# Minibinder substitutions against an Actinomycetes GntR-family transcriptional regulator

The surface covered by this 94-residue minibinder was made up largely of loops, together with one face of a helix and parts of neighbouring strands. It belonged to a GntR-family transcriptional regulator from Actinomycetes. All structures and binding effects described here were computed, and none was measured.

Target sequence: MADTTWSSVSAPYVRPRKSGEPDAWAEEAAQRGHVGTHQLREVCEVQPPREVAQALNLSQGDVAVVRRRLVLLDGRPIELTDSYYPVAIASGTPLAETRKIPGGAITMLAKLGHEPRETEEGVRARPATDQERQLLEIQPEEWVLVLTRILRTDNGAPIEATVMTMIADGRELRYKMIM

Starting binder sequence: MEEKFKLKSLRLKDKGDTYYAILAIDKETGKKTYAVYDLDAGTFYPARTVDQFKLLVRSLVPSVKDVKESQVSDPIEDEELRNIIQEAFEKFLN

A model of the two together, with the target as the first chain:
Amino acid sequence: MADTTWSSVSAPYVRPRKSGEPDAWAEEAAQRGHVGTHQLREVCEVQPPREVAQALNLSQGDVAVVRRRLVLLDGRPIELTDSYYPVAIASGTPLAETRKIPGGAITMLAKLGHEPRETEEGVRARPATDQERQLLEIQPEEWVLVLTRILRTDNGAPIEATVMTMIADGRELRYKMIM
Amino acid sequence: MEEKFKLKSLRLKDKGDTYYAILAIDKETGKKTYAVYDLDAGTFYPARTVDQFKLLVRSLVPSVKDVKESQVSDPIEDEELRNIIQEAFEKFLN
């Protein structure tokens, strides 16, 4: 019960990883004596939500590639993660395939010449939708935290927008800033 | 570099993907640590107890219903893989 607060930080999740390195979520969970896994649910081209399209500098009607994942803690769903990529970046690459990406998506972006240099995050809270309730196996009217993360290159070009929908009960997002 | 762990493994398959269930035994202390290595993704998933390990296998390799620790018994013959796993456990336990 008192162990239900899960504090998360973003930095480990936005850097490229070498082959053989622990998965960032698996490592975080294991350090706390838990089991972290995730499952790729879907990879497809979609017309992204308006806020994602704006974050990626996409015009109305443009499509993006989305990679949708379910994040699990000790076998239980805790988060839905949708990562969006401009088609111009993702088409014809492993980002657009329904397969695991060796080294992860951030590593693939770097290999494709899109090095992440800036991250921007926004957080809001709302009740879960019916679909989120079903996928996250939570009760009606339970709340979610929605974290939107935008990665940009050094010239400001957006390369990935990720929408993380997290079960709010027991979740803390923690930020440390150097001043 | 001296290998710190005796490594035992079991090769698992799920929908064309290859995984290794791994038991690492600290040569000095005898302490057991577990992992699943996703060969196709190059990703290491550690676990500290056998119960966590079983949950990890069930989550990552659902086509395999029960993996007992005793089944995790093969040497890791591939030298490159063995080195990757040795380093991953060292890093996790450090």
């Amino acid at each position: 019960m008192a162990d239900t607060t899960w504090s998360s930080v973003s930095a480990p999740y936005v850097r490229p990883r070498k082959s053989g390195e622990p998965d960032a979520w698996a490592e975080e969970a294991a350090q706390r004596g838990h089991v972290g896994t995730h499952q790729l649910r879907e990879v497809c081209e979609v017309q992204p939500p308006r806020e994602v399209a704006q974050a990626l500098n996409l015009s109305q009607g443009d499509v993006a590639v989305v990679r949708r994942r379910l994040v699990l803690l000790d076998g239980r769903p805790i988060e839905l993660t949708d990562s969006y990529y401009p088609v111009a970046i993702a088409s014809g690459t492993p980002l657009a395939e329904t397969r695991k990406i060796p080294g992860g998506a951030i590593t693939m972006l770097a290999k494709l010449g899109h090095e992440p240099r800036e991250t921007e995050e926004g957080v809001r809270a709302r009740p879960a939708t019916d679909q989120e309730r079903q996928l996250l196996e939570i009760q009606p009217e339970e709340w979610v935290l929605v974290l939107t993360r935008i990665l940009r290159t050094d010239n400001g070009a957006p390369i990935e927008a990720t929408v993380m929908t997290m079960i709010a009960d027991g979740r803390e997002l923690r930020y440390k800033m150097i001043m | 570099m001296e290998e710190k762990f005796k490594l035992k493994s079991l090769r698992l398959k799920d929908k064309g993907d290859t995984y290794y269930a791994i038991l690492a035994i600290d040569k000095e202390t005898g302490k057991k640590t577990y992992a699943v290595y996703d060969l196709d993704a190059g990703t290491f998933y550690p676990a500290r107890t056998v119960d966590q390990f079983k949950l990890l296998v069930r989550s990552l390799v659902p086509s395999v219903k029960d993996v007992k620790e005793s089944q995790v018994s093969d040497p890791i013959e591939d030298e490159e893989l063995r080195n990757i796993i040795q380093e991953a456990f060292e890093k996790f336990l450090n």

In the starting model, the binder's fourth strand formed backbone hydrogen bonds with target G20 and D23. Its first helix lay against target V35 and T37, while binder D17, Y19 and D38 surrounded target K100. Each design below made one binder substitution in the template, meaning the best design up to that point.

## 1. S59T

Predicted binding was essentially unchanged by S59T. In the binder's first helix, S59 had both packed against target T37 and hydrogen-bonded to it. Threonine kept the packing but lost the bond, despite also carrying a hydroxyl, which suggests that the serine's bond contributed little. The starting design remained the template.

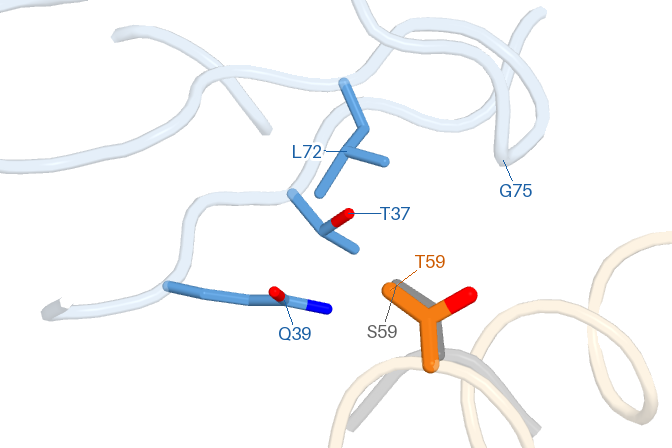
S59T beside target T37, Q39, L72 and G75, with the old side chain in gray, the new one in orange and target residues in blue. Only one of the repeated predictions is pictured each time, with dashes for its possible hydrogen bonds; the text goes by what most predictions agree on, which may be fewer bonds.

## 2. Q52W

With Q52W, predicted affinity fell sharply. Q52, also in the first helix, had hydrogen-bonded to the backbone of target G33 and rested against target V35. The tryptophan design could not be placed reliably on the target, so its contacts are unknown. A bulky, rigid ring may fit poorly where a slender amide reached the target backbone.

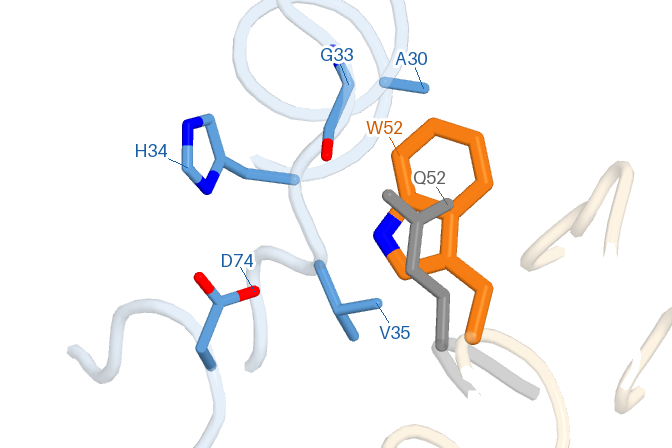
Q52W with target A30, G33, H34, V35 and D74.

## 3. P46M

P46M came out about level with the template in the prediction. Proline in the fourth strand had sat against target A30, which methionine only grazed. Elsewhere, binder F44 lost its packing with target P22, binder R48 its bond to the target A30 backbone, and binder F92 its contact with target Q31. The contacts do not explain why these losses cost so little. Proline was retained.

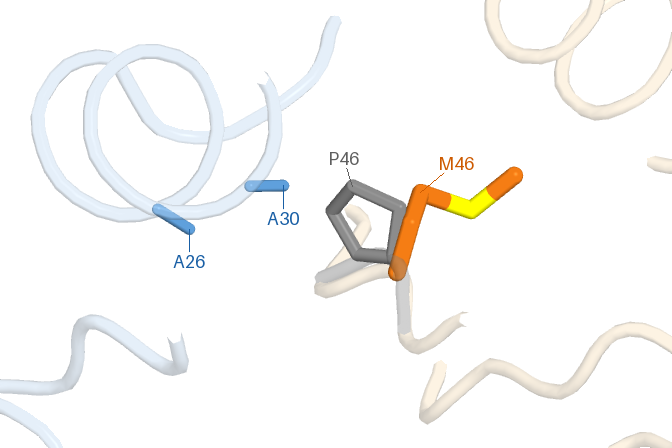
P46M near target A26 and A30.

## 4. F92P

The substitution F92P left predicted affinity about where it was. F92, near the end of the second helix, had leaned on target A30 and Q31, whereas proline made no consistent contact. That packing therefore appeared dispensable, and a helix-breaking residue may matter little so close to the chain's end. The template kept F92.

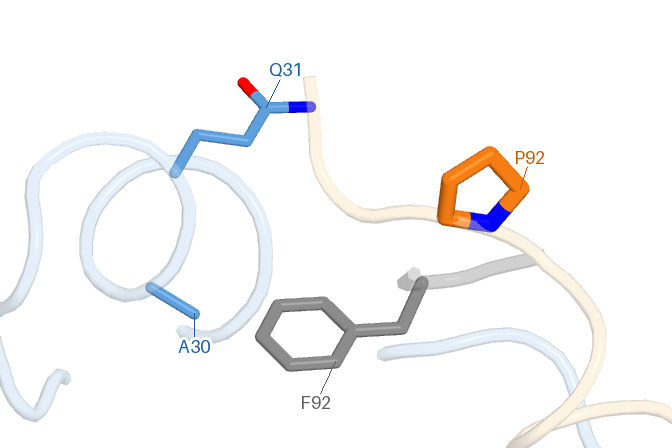
F92P opposite target A30 and Q31.

## 5. L55D

L55D reduced predicted binding. From the first helix, L55 had packed against target V35 and D74, and no dependable bound arrangement emerged with aspartate. The substitution plausibly removed nonpolar cover from the valine while bringing a negative charge close to an acidic target residue.

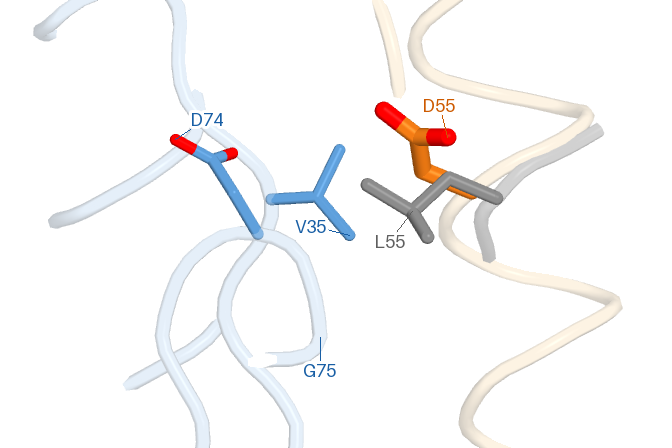
L55D with target V35, D74 and G75.

## 6. Y45H

The Y45H design came out behind in the prediction. Histidine packed against target D23 and A26, as tyrosine had from this fourth-strand position. However, neighbouring binder F44 lost its backbone bond to target D23 and its packing with target P22, and the salt bridge between binder D17 and target K100 disappeared. The cost seemed to lie in these indirect changes.

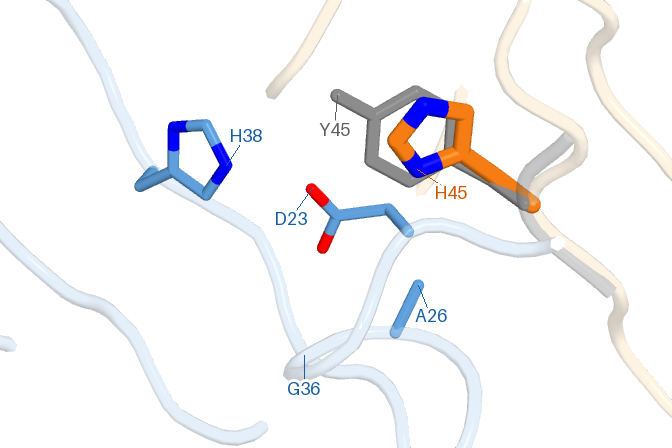
Y45H among target D23, A26, G36 and H38.

## 7. L55H

Predicted affinity fell with L55H. The leucine that had covered target V35 and D74 was gone, and the modelled complex was too uncertain to assign new contacts. Since both aspartate and the largely uncharged histidine did worse than leucine, loss of a well-fitting nonpolar side chain is a likelier shared cause than charge repulsion.

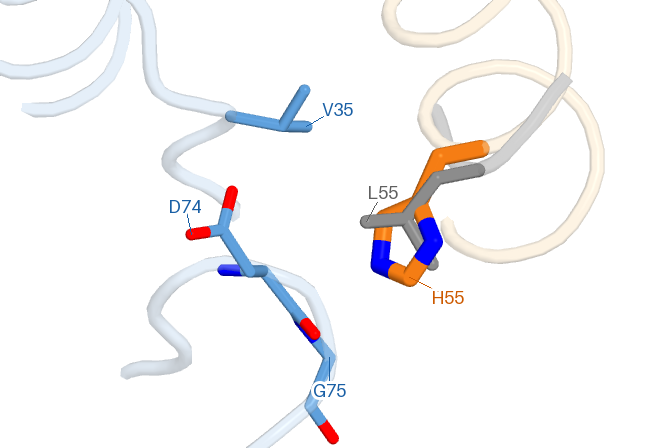
L55H beside target V35, D74 and G75.

## 8. A88Q

A88Q improved predicted binding. Alanine in the second helix had scarcely reached target G20, while the longer glutamine packed against it. Glycine leaves its backbone exposed, so the added reach probably let the binder cover this part of the loop more closely. This design became the template.

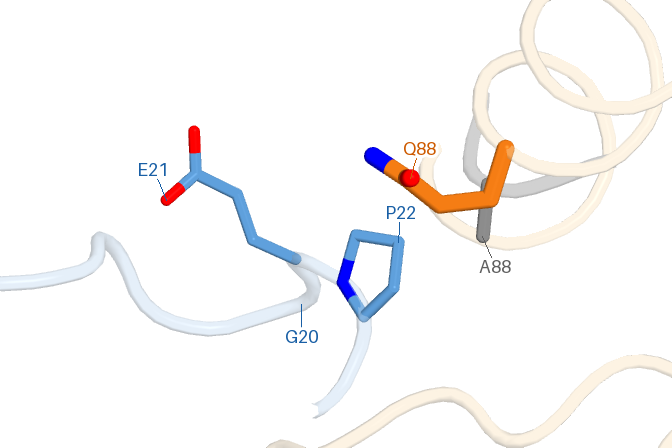
A88Q next to target G20, E21 and P22.

## 9. F44V

Against the new template, F44V reduced predicted binding. F44, in the fourth strand, had made backbone hydrogen bonds with target E21 and D23 and packed against target P22. Valine preserved the bonds but lost the packing, consistent with the way aromatic rings favor the face of a proline. Binder Y37 also lost contact with target G20. New contacts from binder A41 to target K100 and from binder Q88 to target P22 apparently did not compensate.

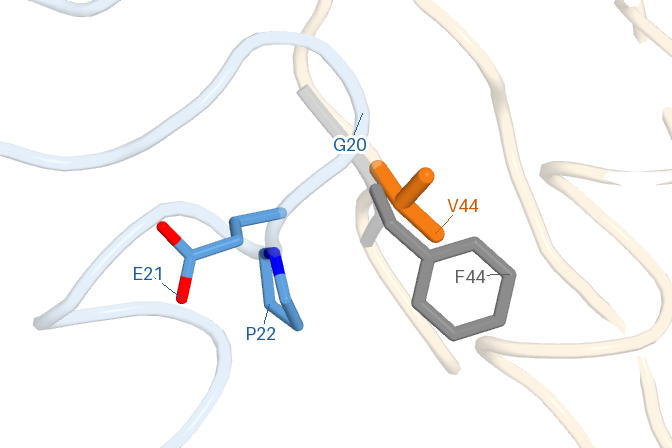
F44V along target G20, E21 and P22.

## 10. S59Q

Predicted affinity rose with S59Q. Like serine, glutamine hydrogen-bonded to target T37 and packed against it, while binder L60 lost its contact with that residue. The longer side chain may have offered better bonding geometry, but the contacts alone do not account for the gain. S59Q was carried forward with A88Q.

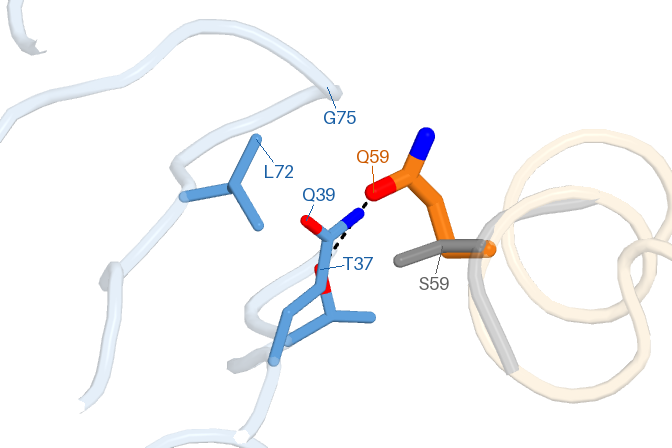
S59Q with target T37, Q39, L72 and G75.

## 11. Y45E

Y45E came out far behind the template in the prediction. Where tyrosine had packed against target D23 and A26, glutamate placed a negative charge near that same aspartate. Binder T43 lost its packing with target D23, binder F44 lost its backbone bond to it, and binder D17 no longer paired with target K100. Repulsion probably loosened the strand's hold on the loop.

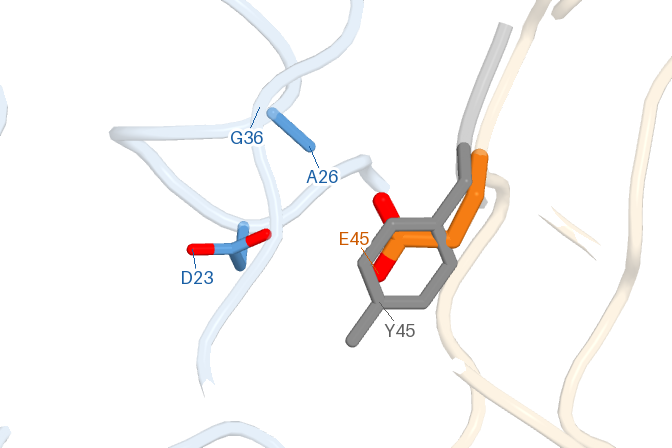
Y45E near target D23, A26 and G36.

## 12. I84V

I84V made no appreciable difference to predicted binding. Both isoleucine and valine at this second-helix position lay against target G20, so the extra carbon of isoleucine seemed unnecessary for the contact. The template retained I84.

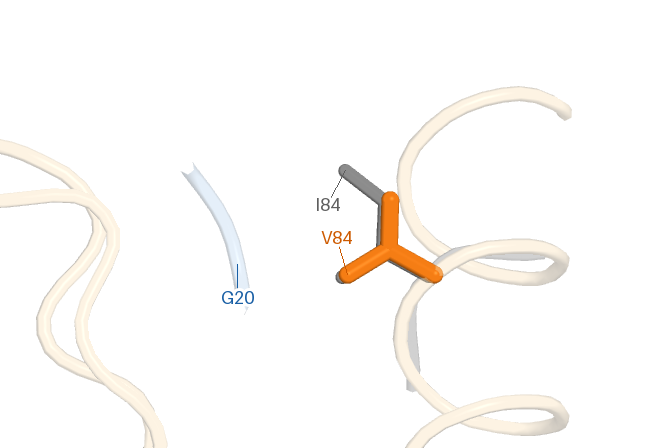
I84V beside target G20.

## 13. Y45N

Predicted affinity held roughly steady with Y45N, which was not carried forward. Asparagine kept tyrosine's contact with target A26 but not with target D23, and binder L60 regained its packing against target T37. An aromatic ring was thus apparently not required. Unlike histidine and glutamate, asparagine spared the backbone bond from binder F44 to target D23 and the salt bridge of binder D17, which may explain why it was tolerated.

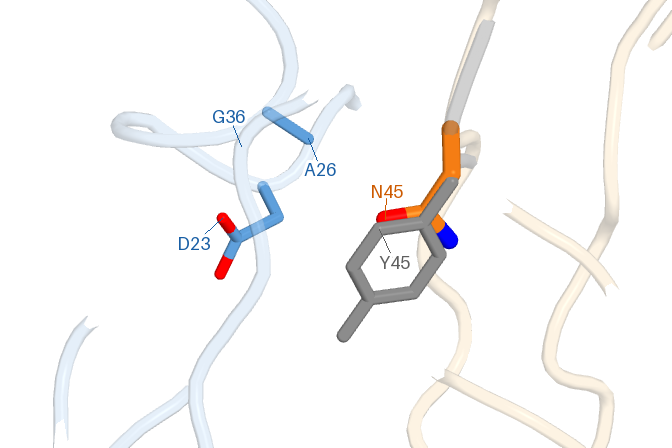
Y45N with target D23, A26 and G36.

## 14. G42E

The G42E design came out ahead in the prediction. Glycine in the fourth strand had offered only a backbone hydrogen bond to target G20. Glutamate kept it, added a hydrogen bond to target S19, and packed against target S19 and P102. Binder A41 also gained packing against target K100. Bridging two target loops with one side chain probably supplied the benefit, and G42E joined the template.

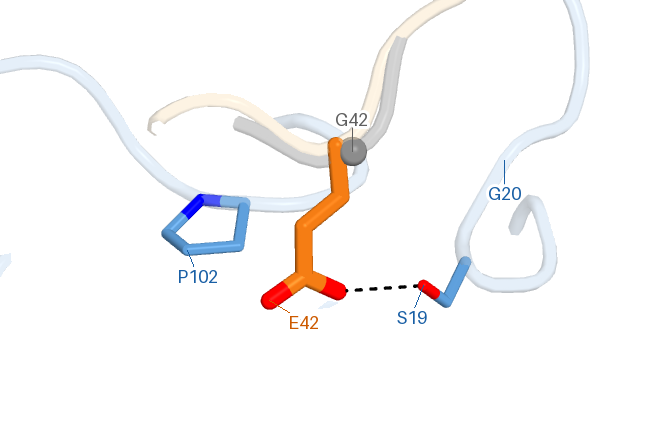
G42E among target S19, G20 and P102.

## 15. Q59N

Predicted binding was reduced by Q59N. Asparagine, like glutamine, hydrogen-bonded to target T37 and packed against it, so the contacts gave no clear reason. With one methylene fewer, the amide may have met the threonine at a less favorable distance or angle. Q59 stayed in place.

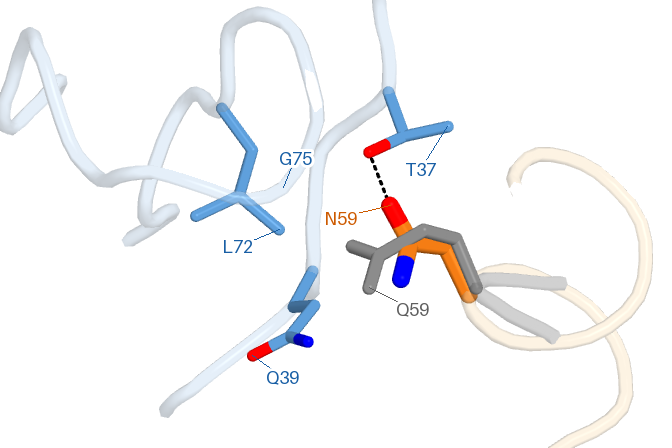
Q59N near target T37, Q39, L72 and G75.

## The final design

The best design combined G42E, S59Q and A88Q. Its predicted binding was greatly improved over the start, and its interface was modelled with confidence.

Final binder sequence: MEEKFKLKSLRLKDKGDTYYAILAIDKETGKKTYAVYDLDAETFYPARTVDQFKLLVRQLVPSVKDVKESQVSDPIEDEELRNIIQEQFEKFLN

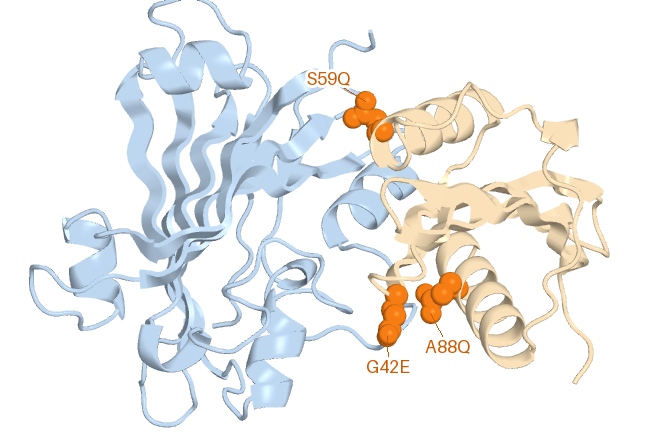
The final complex, with the target in pale blue, the binder in pale orange and the side chains from G42E, S59Q and A88Q as orange spheres.

## What this target wants from a binder

The predictions favored a binder strand held to target G20, E21 and D23 by backbone hydrogen bonds, with an aromatic ring at binder position 44 over target P22 and a glutamate at 42 reaching target S19 and P102. In the binder's first helix, they favored a slender amide at 52, a nonpolar leucine at 55 against target V35, and glutamine over shorter polar residues at 59. In its second helix, glutamine at 88 provided the reach to cover target G20. Binder D17, Y19 and D38 gave target K100 an acidic, hydrogen-bonding surround, although no substitution tested them.

Binder positions 46, 84 and 92 each tolerated the one alternative tried, and 45 accepted either tyrosine or asparagine. The predictions argued most strongly against tryptophan at 52 and a negative charge at 45, beside target D23. They also disfavored histidine at 45, aspartate or histidine at 55, valine at 44, and shortening the glutamine at 59.